An exposed strand edge offers a binder backbone hydrogen bonds, but those bonds alone say little about which side chains belong there. At this site on a DUF1643 domain-containing protein from Microcella, the edge lies beside a helix, and the surface mixes greasy side chains with arginines and lysines. A binder has to accommodate both groups that favor burial and charges that favor water.

Target sequence: MTQWIWETSADGTARYVLGTAGEDPLVCVGVNPSTAVPNRLDRTVTRVSRFAERTGHDSWVMLNVYPQISTDPAGLHLERDPLLTEDNLRHIAQAIGGRPLTVLAAWGVLVESRPYLMGLVRELVRVSDGVCKGCRLLTKGRH

Starting minibinder, 90 residues: MKIEKLSEKSYPAENPDSIIRISTYAIIADDGRKFTAVVNEYADGVLKAKLSEGEEYLTLLQAVDDFSEETIREILREFVADYKKVMDNQ

Predicted starting complex, target first:
Amino acid sequence: MTQWIWETSADGTARYVLGTAGEDPLVCVGVNPSTAVPNRLDRTVTRVSRFAERTGHDSWVMLNVYPQISTDPAGLHLERDPLLTEDNLRHIAQAIGGRPLTVLAAWGVLVESRPYLMGLVRELVRVSDGVCKGCRLLTKGRH
Amino acid sequence: MKIEKLSEKSYPAENPDSIIRISTYAIIADDGRKFTAVVNEYADGVLKAKLSEGEEYLTLLQAVDDFSEETIREILREFVADYKKVMDNQ
């Protein structure tokens, strides 16, 4: 039976963490959450879970640079919400938990949809390093 | 592993988002695979590296204590290992 990790804002407009409980999670970071919920994953989160299995992880954790739930990049806030950002970084720090983890990033051009997103990526990297010295954020692409 | 710096260019640090140096490296791994790395150093202490093999690439972001050549080369050696783990398990 899957034990889910599910952390959202009280008003349901933000998702901070979605994952499964385990001892050695694959940690993945997207731009913002979409439709995935416990027991009803979307395409992106399904791919994360399959990659976790193939690489020998017993679980996975999906985090986001910005926690606003939106299926449309045009729906992202035009400017960052500082309270959402503070809450998101706190949830990320707790989710990492001081484990020596390499974090896989699942973004491409979407991080360019708002000018504040790259600054948030670097804030995430610094917060992760403070919790887990030397945490590395990896993202793949193709030329 | 052989790591050769090909170029570098420095820029003024105007704000924390500024890139202050960009360096390019040629890398030959012990298995003979060849990579190109482009390293961006940010004024806020974050290093961004792009490691390319053919059409594929992996990007790394990591907070660093310093941007010494020794630190960067150590990170690049670890990054090649990361590349193999991530890209070869596709």
């Amino acid at each position: 039976m899957t034990q889910w990790i599910w952390e959202t804002s009280a008003d349901g407009t933000a998702r901070y963490v979605l994952g499964t409980a385990g001892e050695d999670p694959l940690v993945c970071v997207g731009v913002n959450p979409s439709t995935a919920v416990p027991n009803r994953l979307d395409r992106t989160v399904t791919r994360v879970s399959r990659f976790a299995e193939r690489t020998g992880h017993d679980s996975w954790v999906m985090l986001n640079v910005y926690p606003q739930i939106s299926t449309d990049p045009a729906g992202l806030h035009l400017e960052r919400d500082p309270l959402l950002t503070e809450d998101n970084l706190r949830h990320i720090a707790q989710a990492i938990g001081g484990r020596p983890l390499t974090v896989l990033a699942a973004w491409g051009v979407l991080v360019e949809s708002r000018p504040y997103l790259m600054g948030l990526v670097r804030e995430l990297v610094r917060v992760s390093d403070g919790v887990c010295k030397g945490c590395r954020l990896l993202t793949k692409g193709r030329h | 592993m052989k790591i050769e710096k090909l170029s570098e260019k420095s820029y003024p640090a105007e704000n924390p988002d500024s890139i202050i140096r960009i360096s390019t490296y040629a890398i030959i791994a012990d298995d003979g695979r060849k990579f190109t790395a482009v390293v961006n150093e940010y004024a806020d202490g974050v290093l961004k590296a792009k490691l390319s093999e053919g059409e594929e690439y992996l990007t790394l972001l990591q907070a660093v204590d310093d941007f010494s050549e020794e630190t960067i080369r150590e990170i690049l050696r670890e990054f090649v290992a990361d590349y193999k783990k991530v890209m070869d398990n596709q």

In the starting model, the binder's fifth strand paired with the target's backbone between Leu137 and Gly141. All structures and binding effects described here were computed, and none was measured. Each mutant was made from, and compared with, the best design up to that point, called the working design.

## Mutant 1: positions 56 and 82

The first mutant had phenylalanine in place of Glu56 and serine in place of Asp82. These binder acids had formed salt bridges with the target's Arg142 and Arg136, respectively, and Asp82 had also touched Leu138.

It was a poorer predicted binder and was dropped. Phe56 lay against Arg142 and Ser82 hydrogen-bonded to Arg136, but both salt bridges were gone. Lost charge pairing may explain the result, though either substitution could have been responsible.

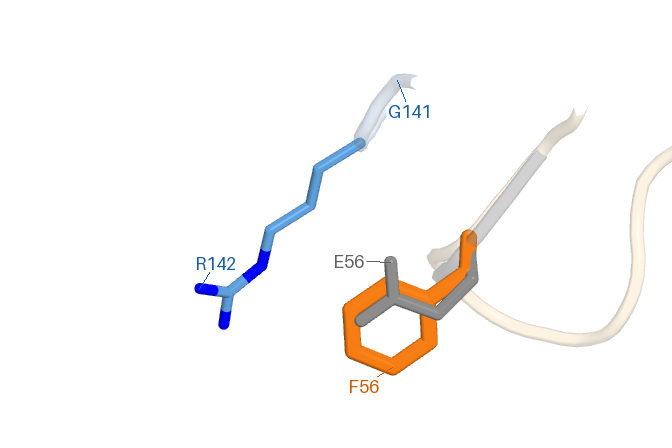
Phenylalanine in place of Glu56 near the target's Gly141 and Arg142, with the old side chain gray, the new one orange and target residues blue. These views use one predicted model apiece and draw its polar contacts as dashes; the text follows the consensus of the predictions, so the two can differ.

## Mutant 2: position 56

Glutamine in place of Glu56 neutralized the side chain that had paired with the target's Arg142.

Predicted affinity was essentially unchanged, and the starting design stayed. Gln56 only grazed Arg142 and its neighbors, suggesting that this salt bridge was dispensable and that the previous loss came from the phenylalanine or the serine.

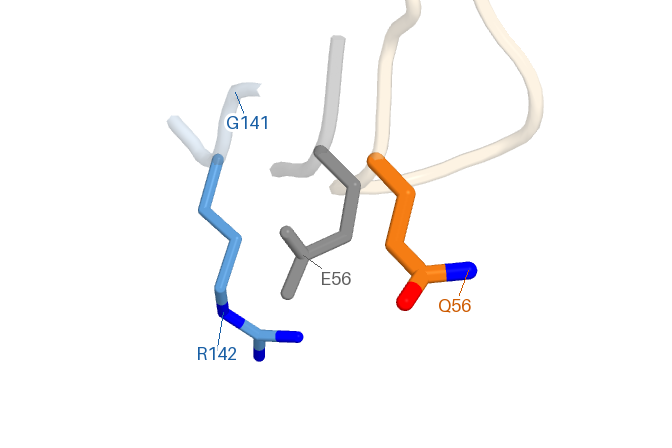
Glutamine in place of Glu56, beside the target's Gly141 and Arg142.

## Mutant 3: positions 56 and 61

Aspartate in place of Glu56 came with phenylalanine in place of Leu61. The glutamate had paired with the target's Arg142, while the leucine had touched Leu137 and hydrogen-bonded to its backbone.

Predicted affinity rose, and both substitutions entered the working design. Phe61 kept the leucine's contacts and also reached Met118 and Val121 on the target's helix. Asp56 made little contact, but the binder's Glu55 picked up a salt bridge to Arg142. Fuller burial of the hydrophobic patch was a plausible cause, though the pair did not isolate it.

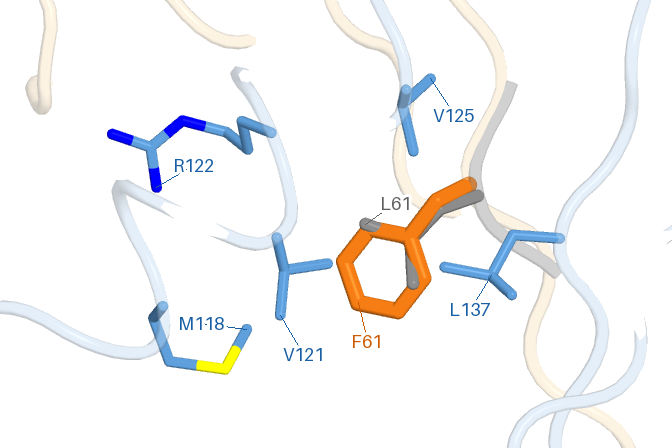
Phenylalanine in place of Leu61, with the target's Met118, Val121 and Leu137.

## Mutant 4: position 79

Histidine went in place of Phe79, a residue on the binder's helix that had rested on the target's Leu138.

The predicted effect was positive, so the histidine was kept. It only brushed the target's Arg136 and Leu138, and the contacts did not explain the gain.

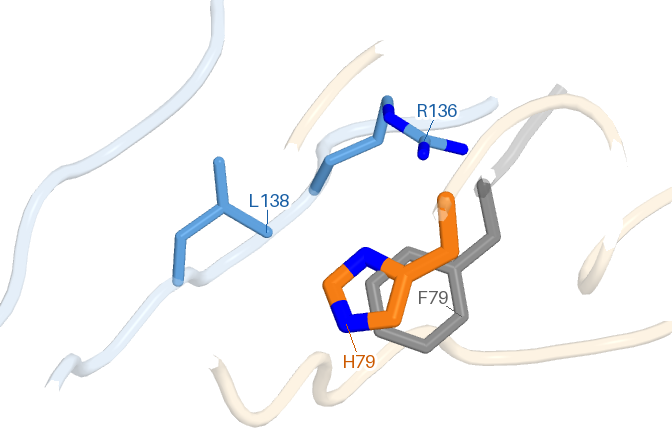
Histidine in place of Phe79, near the target's Arg136 and Leu138.

## Mutant 5: positions 17 and 61

This mutant carried threonine in place of Asp17, a salt-bridge partner of the target's Arg122, and leucine in place of Phe61, which had covered the target's Met118, Val121 and Leu137.

It scored far below the working design and was discarded. Thr17 touched Arg122 without balancing its charge, and Leu61 no longer reached Met118 or Val121. Either loss, or both, could have mattered.

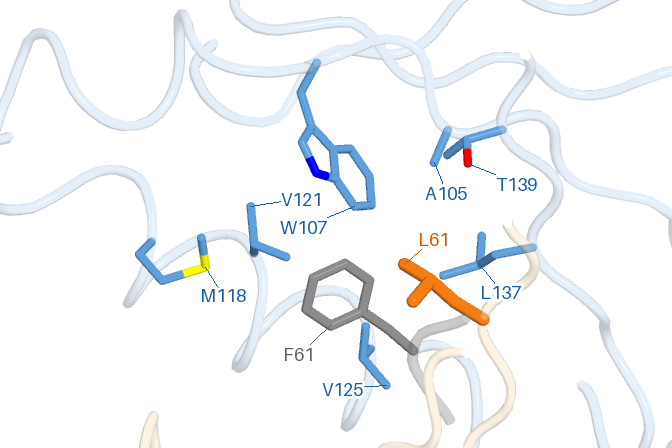
Leucine in place of Phe61, among the target's Met118, Val121, Val125 and Leu137.

## Mutant 6: position 60

Phenylalanine in place of Leu60 enlarged a side chain that had lain against the target's Arg136 and Leu138.

Predicted affinity fell, and leucine stayed. Phe60 held on to Leu138 but not Arg136, and the binder's Asp82 lost its contact with Leu138. The rigid ring probably fitted this space less well.

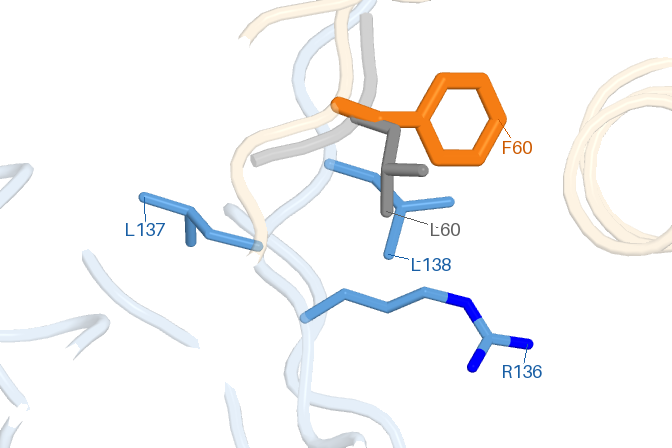
Phenylalanine in place of Leu60, opposite the target's Arg136, Leu137 and Leu138.

## Mutant 7: positions 63 and 82

Lysine in place of Ala63 accompanied asparagine in place of Asp82. On the target, the alanine had touched Arg126 and Asp129, while the aspartate had paired with Arg136 and touched Leu138.

The result was a predicted loss, and neither was kept. Lys63 had the same neighbors but formed no salt bridge with Asp129, and Asn82 scarcely reached Arg136. Removing an acid and adding a base may both have been unfavorable near these arginines.

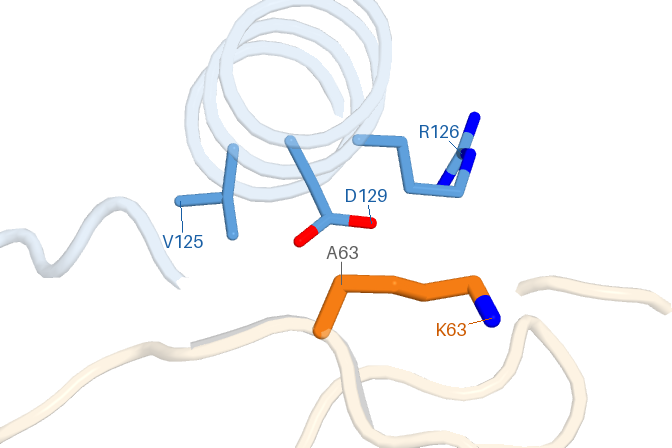
Lysine in place of Ala63, by the target's Val125, Arg126 and Asp129.

## Mutant 8: positions 59 and 60

The pairing strand received isoleucine in place of Thr59 and glutamate in place of Leu60. The threonine had shared a backbone hydrogen bond with the target's Thr139, and the leucine had sat against Arg136 and Leu138.

The predicted effect was strongly negative, and the pair was dropped. The mutant could not be placed reliably on the target, so its contacts were unknown. A charge beside the greasy Leu138 was one possible cause.

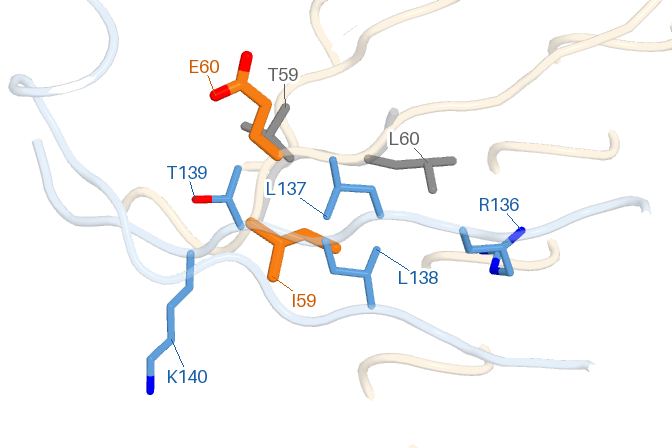
Isoleucine in place of Thr59 and glutamate in place of Leu60, overlaid on the earlier design's pose beside target residues Arg136 to Lys140.

## Mutant 9: position 79

Tyrosine was tried in place of His79, which had only skimmed the target's Arg136 and Leu138.

This was a much poorer predicted binder, so histidine remained. Tyr79 leaned on Leu138, as the original phenylalanine had. Both larger rings thus made more contact yet fared worse than histidine, perhaps through crowding, though the contacts did not establish a cause.

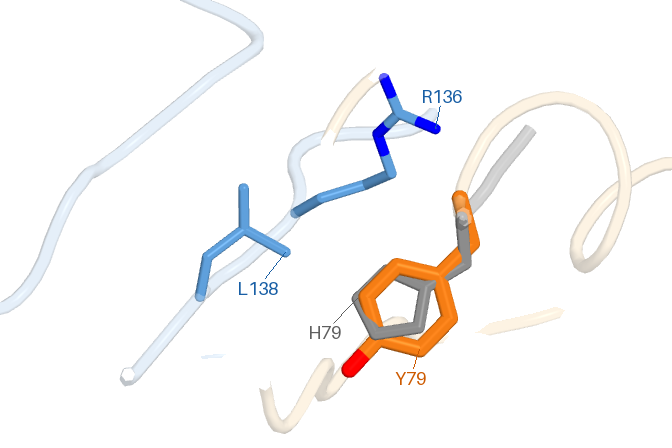
Tyrosine in place of His79, near the target's Arg136 and Leu138.

## Mutant 10: position 86

Serine in place of Val86 changed a helix residue that had made only glancing contact with the target's Leu138.

The mutant scored about level with the working design and was not adopted. Ser86 just brushed the target's Lys140, so the position seemed peripheral.

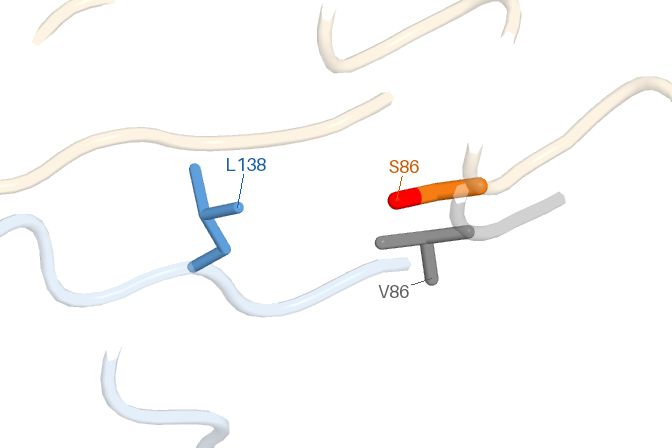
Serine in place of Val86, with the target's Leu138.

## Mutant 11: positions 57 and 82

Here serine stood in place of Tyr57 and methionine in place of Asp82. The tyrosine had stretched across the target's Gly141, Arg142 and His143, and the aspartate had paired with Arg136.

Predicted affinity fell sharply, and both were rejected. Ser57 preserved the backbone hydrogen bond to Gly141 but none of the ring's packing, while Met82 touched the target's Leu138 without a salt bridge. Backbone pairing apparently could not make up for the combined losses.

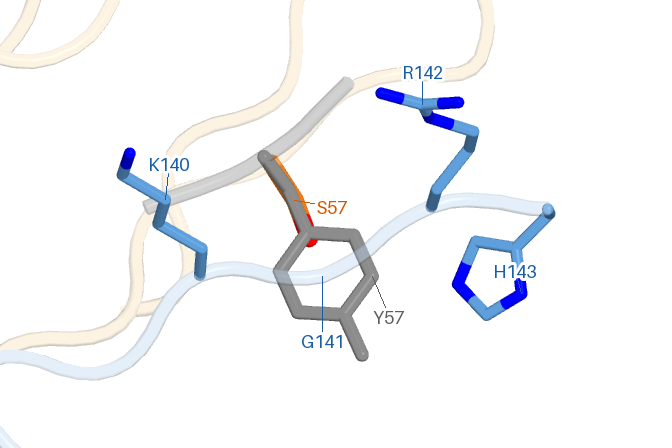
Serine in place of Tyr57, alongside target residues Lys140 to His143.

## Mutant 12: positions 59 and 90

Isoleucine in place of Thr59 was combined with asparagine in place of Gln90. The threonine had touched the target's Thr139 and bonded to its backbone, and the glutamine had hydrogen-bonded to Lys140.

A predicted gain carried both into the working design. Ile59 kept the same contacts, while Asn90 had no lasting partner on the target. Isoleucine suits strands and may have packed better, but the contacts gave no clear explanation. The result also pointed to glutamate as the likelier problem in mutant 8.

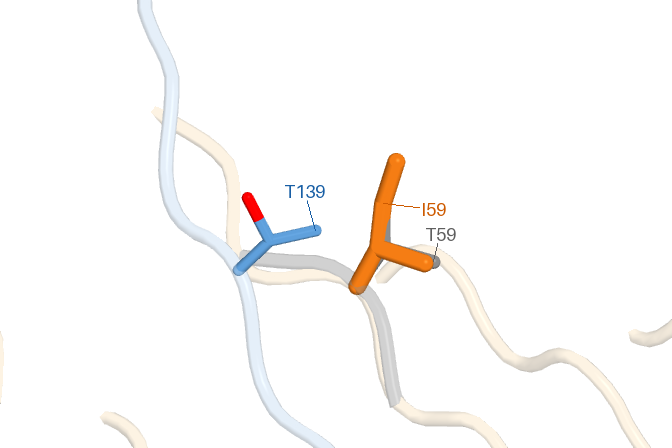
Isoleucine in place of Thr59, opposite the target's Thr139.

## Mutant 13: positions 17 and 42

Phenylalanine in place of Asp17 and isoleucine in place of Tyr42 both concerned the target's Arg122, which had paired with the acid and rested against the tyrosine.

The mutant scored far below the working design and was set aside. Phe17 touched the arginine, but Ile42 hardly did, and the binder's Val46 lost contact with it. Arg122 had probably lost both charge compensation and a snug seat.

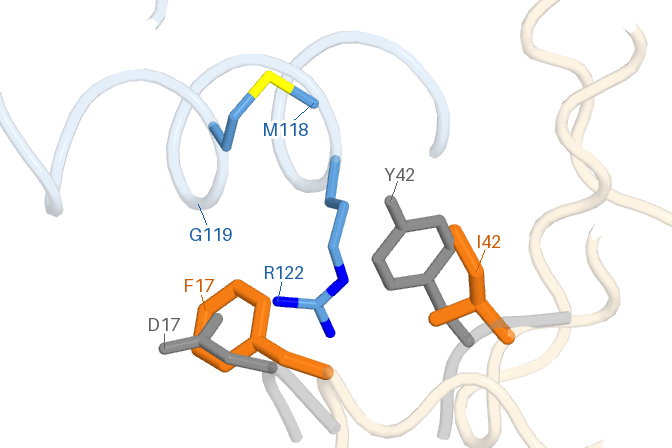
Phenylalanine in place of Asp17 and isoleucine in place of Tyr42, near the target's Met118, Gly119 and Arg122.

## Mutant 14: positions 59 and 62

Threonine returned in place of Ile59, opposite the target's Thr139, together with aspartate in place of Gln62, which had lain against the target's Arg136.

The predicted loss was large, and neither was retained. Thr59 kept the contacts with Thr139, but Asp62 sat close to the target's Asp129, and the salt bridge from binder Asp65 to target Lys133 disappeared. Repulsion between the acids likely added to any cost of giving up isoleucine.

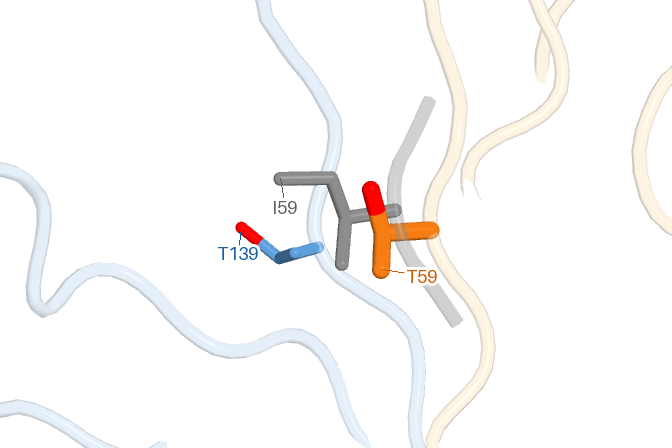
Threonine in place of Ile59, opposite the target's Thr139.

## Mutant 15: position 61

Valine in place of Phe61 shortened the side chain that had spanned the target's Met118, Val121 and Leu137.

The predicted effect was negative, and phenylalanine stayed. Val61 kept the backbone hydrogen bond and touched the target's Val121 and Val125, but no longer packed against Met118 or Leu137. This lone substitution supported the idea that the patch needed a large side chain.

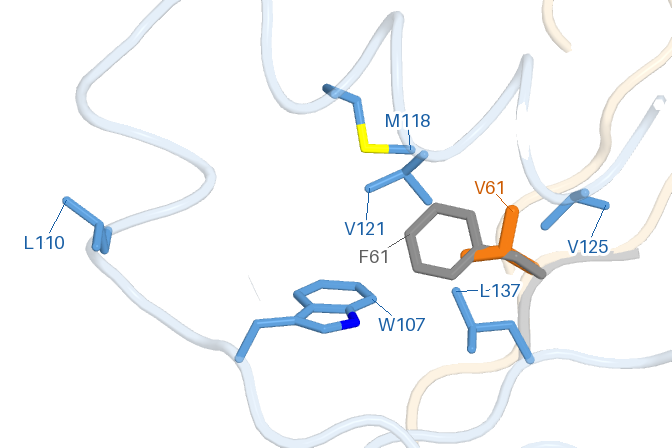
Valine in place of Phe61, among the target's Met118, Val121, Val125 and Leu137.

## Mutant 16: position 17

Leucine went in place of Asp17, the loop residue that had formed a salt bridge with the target's Arg122.

Predicted affinity fell steeply, so aspartate was retained. Leu17 still touched Arg122 and even hydrogen-bonded to it through the backbone. As with threonine and phenylalanine here, contact seemed a poor replacement for negative charge.

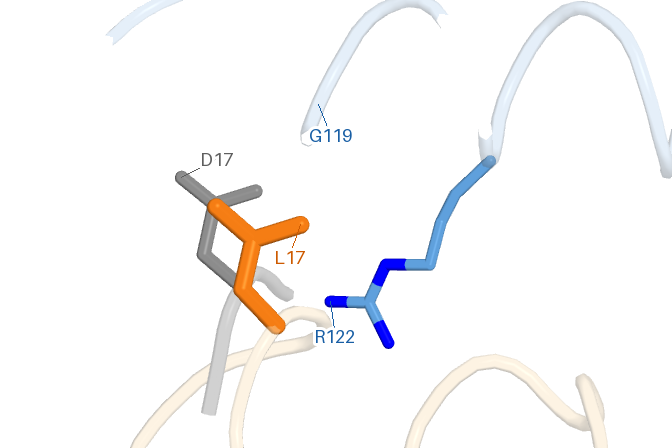
Leucine in place of Asp17, by the target's Gly119 and Arg122.

## Mutant 17: position 44

Threonine in place of Asp44 altered another loop acid, which had paired with the target's Arg122 and touched Arg126.

It was a far poorer predicted binder and was not kept. Thr44 made a backbone hydrogen bond to Arg126, but the salt bridge was gone. Arg122 appeared to favor having both aspartates nearby.

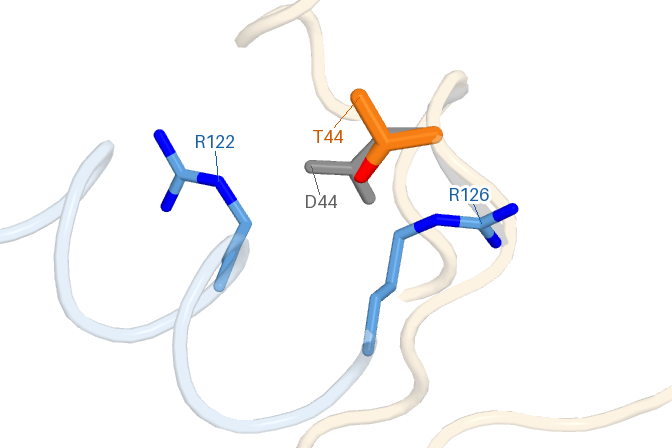
Threonine in place of Asp44, with the target's Arg122 and Arg126.

## The resulting design

The best design was mutant 12, a far better predicted binder than the start, with a confidently modelled interface. It carried aspartate in place of Glu56, isoleucine in place of Thr59, phenylalanine in place of Leu61, histidine in place of Phe79 and asparagine in place of Gln90.

Final sequence: MKIEKLSEKSYPAENPDSIIRISTYAIIADDGRKFTAVVNEYADGVLKAKLSEGEDYLILFQAVDDFSEETIREILREHVADYKKVMDNN

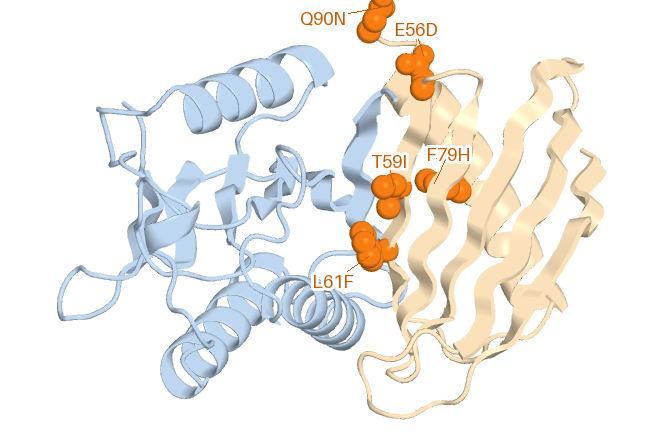
The final complex, with the target pale blue, the binder pale orange and side chains that differ from the start shown as orange spheres.

The predictions favored a binder strand paired to the target's edge through positions 57, 59 and 61, with side chains sized to their neighbors. That meant a large aromatic at 61 for the target's Met118, Val121 and Leu137, and leucine at 60 over its Arg136 and Leu138. Tyrosine at 57 and isoleucine at 59 also looked useful, though they were tested only in paired substitutions.

Around that strand, the predictions favored acids facing particular target arginines: binder Asp17 and Asp44 at Arg122 most clearly, and probably Asp82 at Arg136. Histidine was preferred at binder position 79, while 56 tolerated glutamine and 86 serine. The choices to avoid were uncharged residues at 17 or 44, a smaller side chain at 61, bulkier rings at 60 or 79 and, less certainly, acids at 60 or 62, where the target presents the greasy Leu138 and its own Asp129.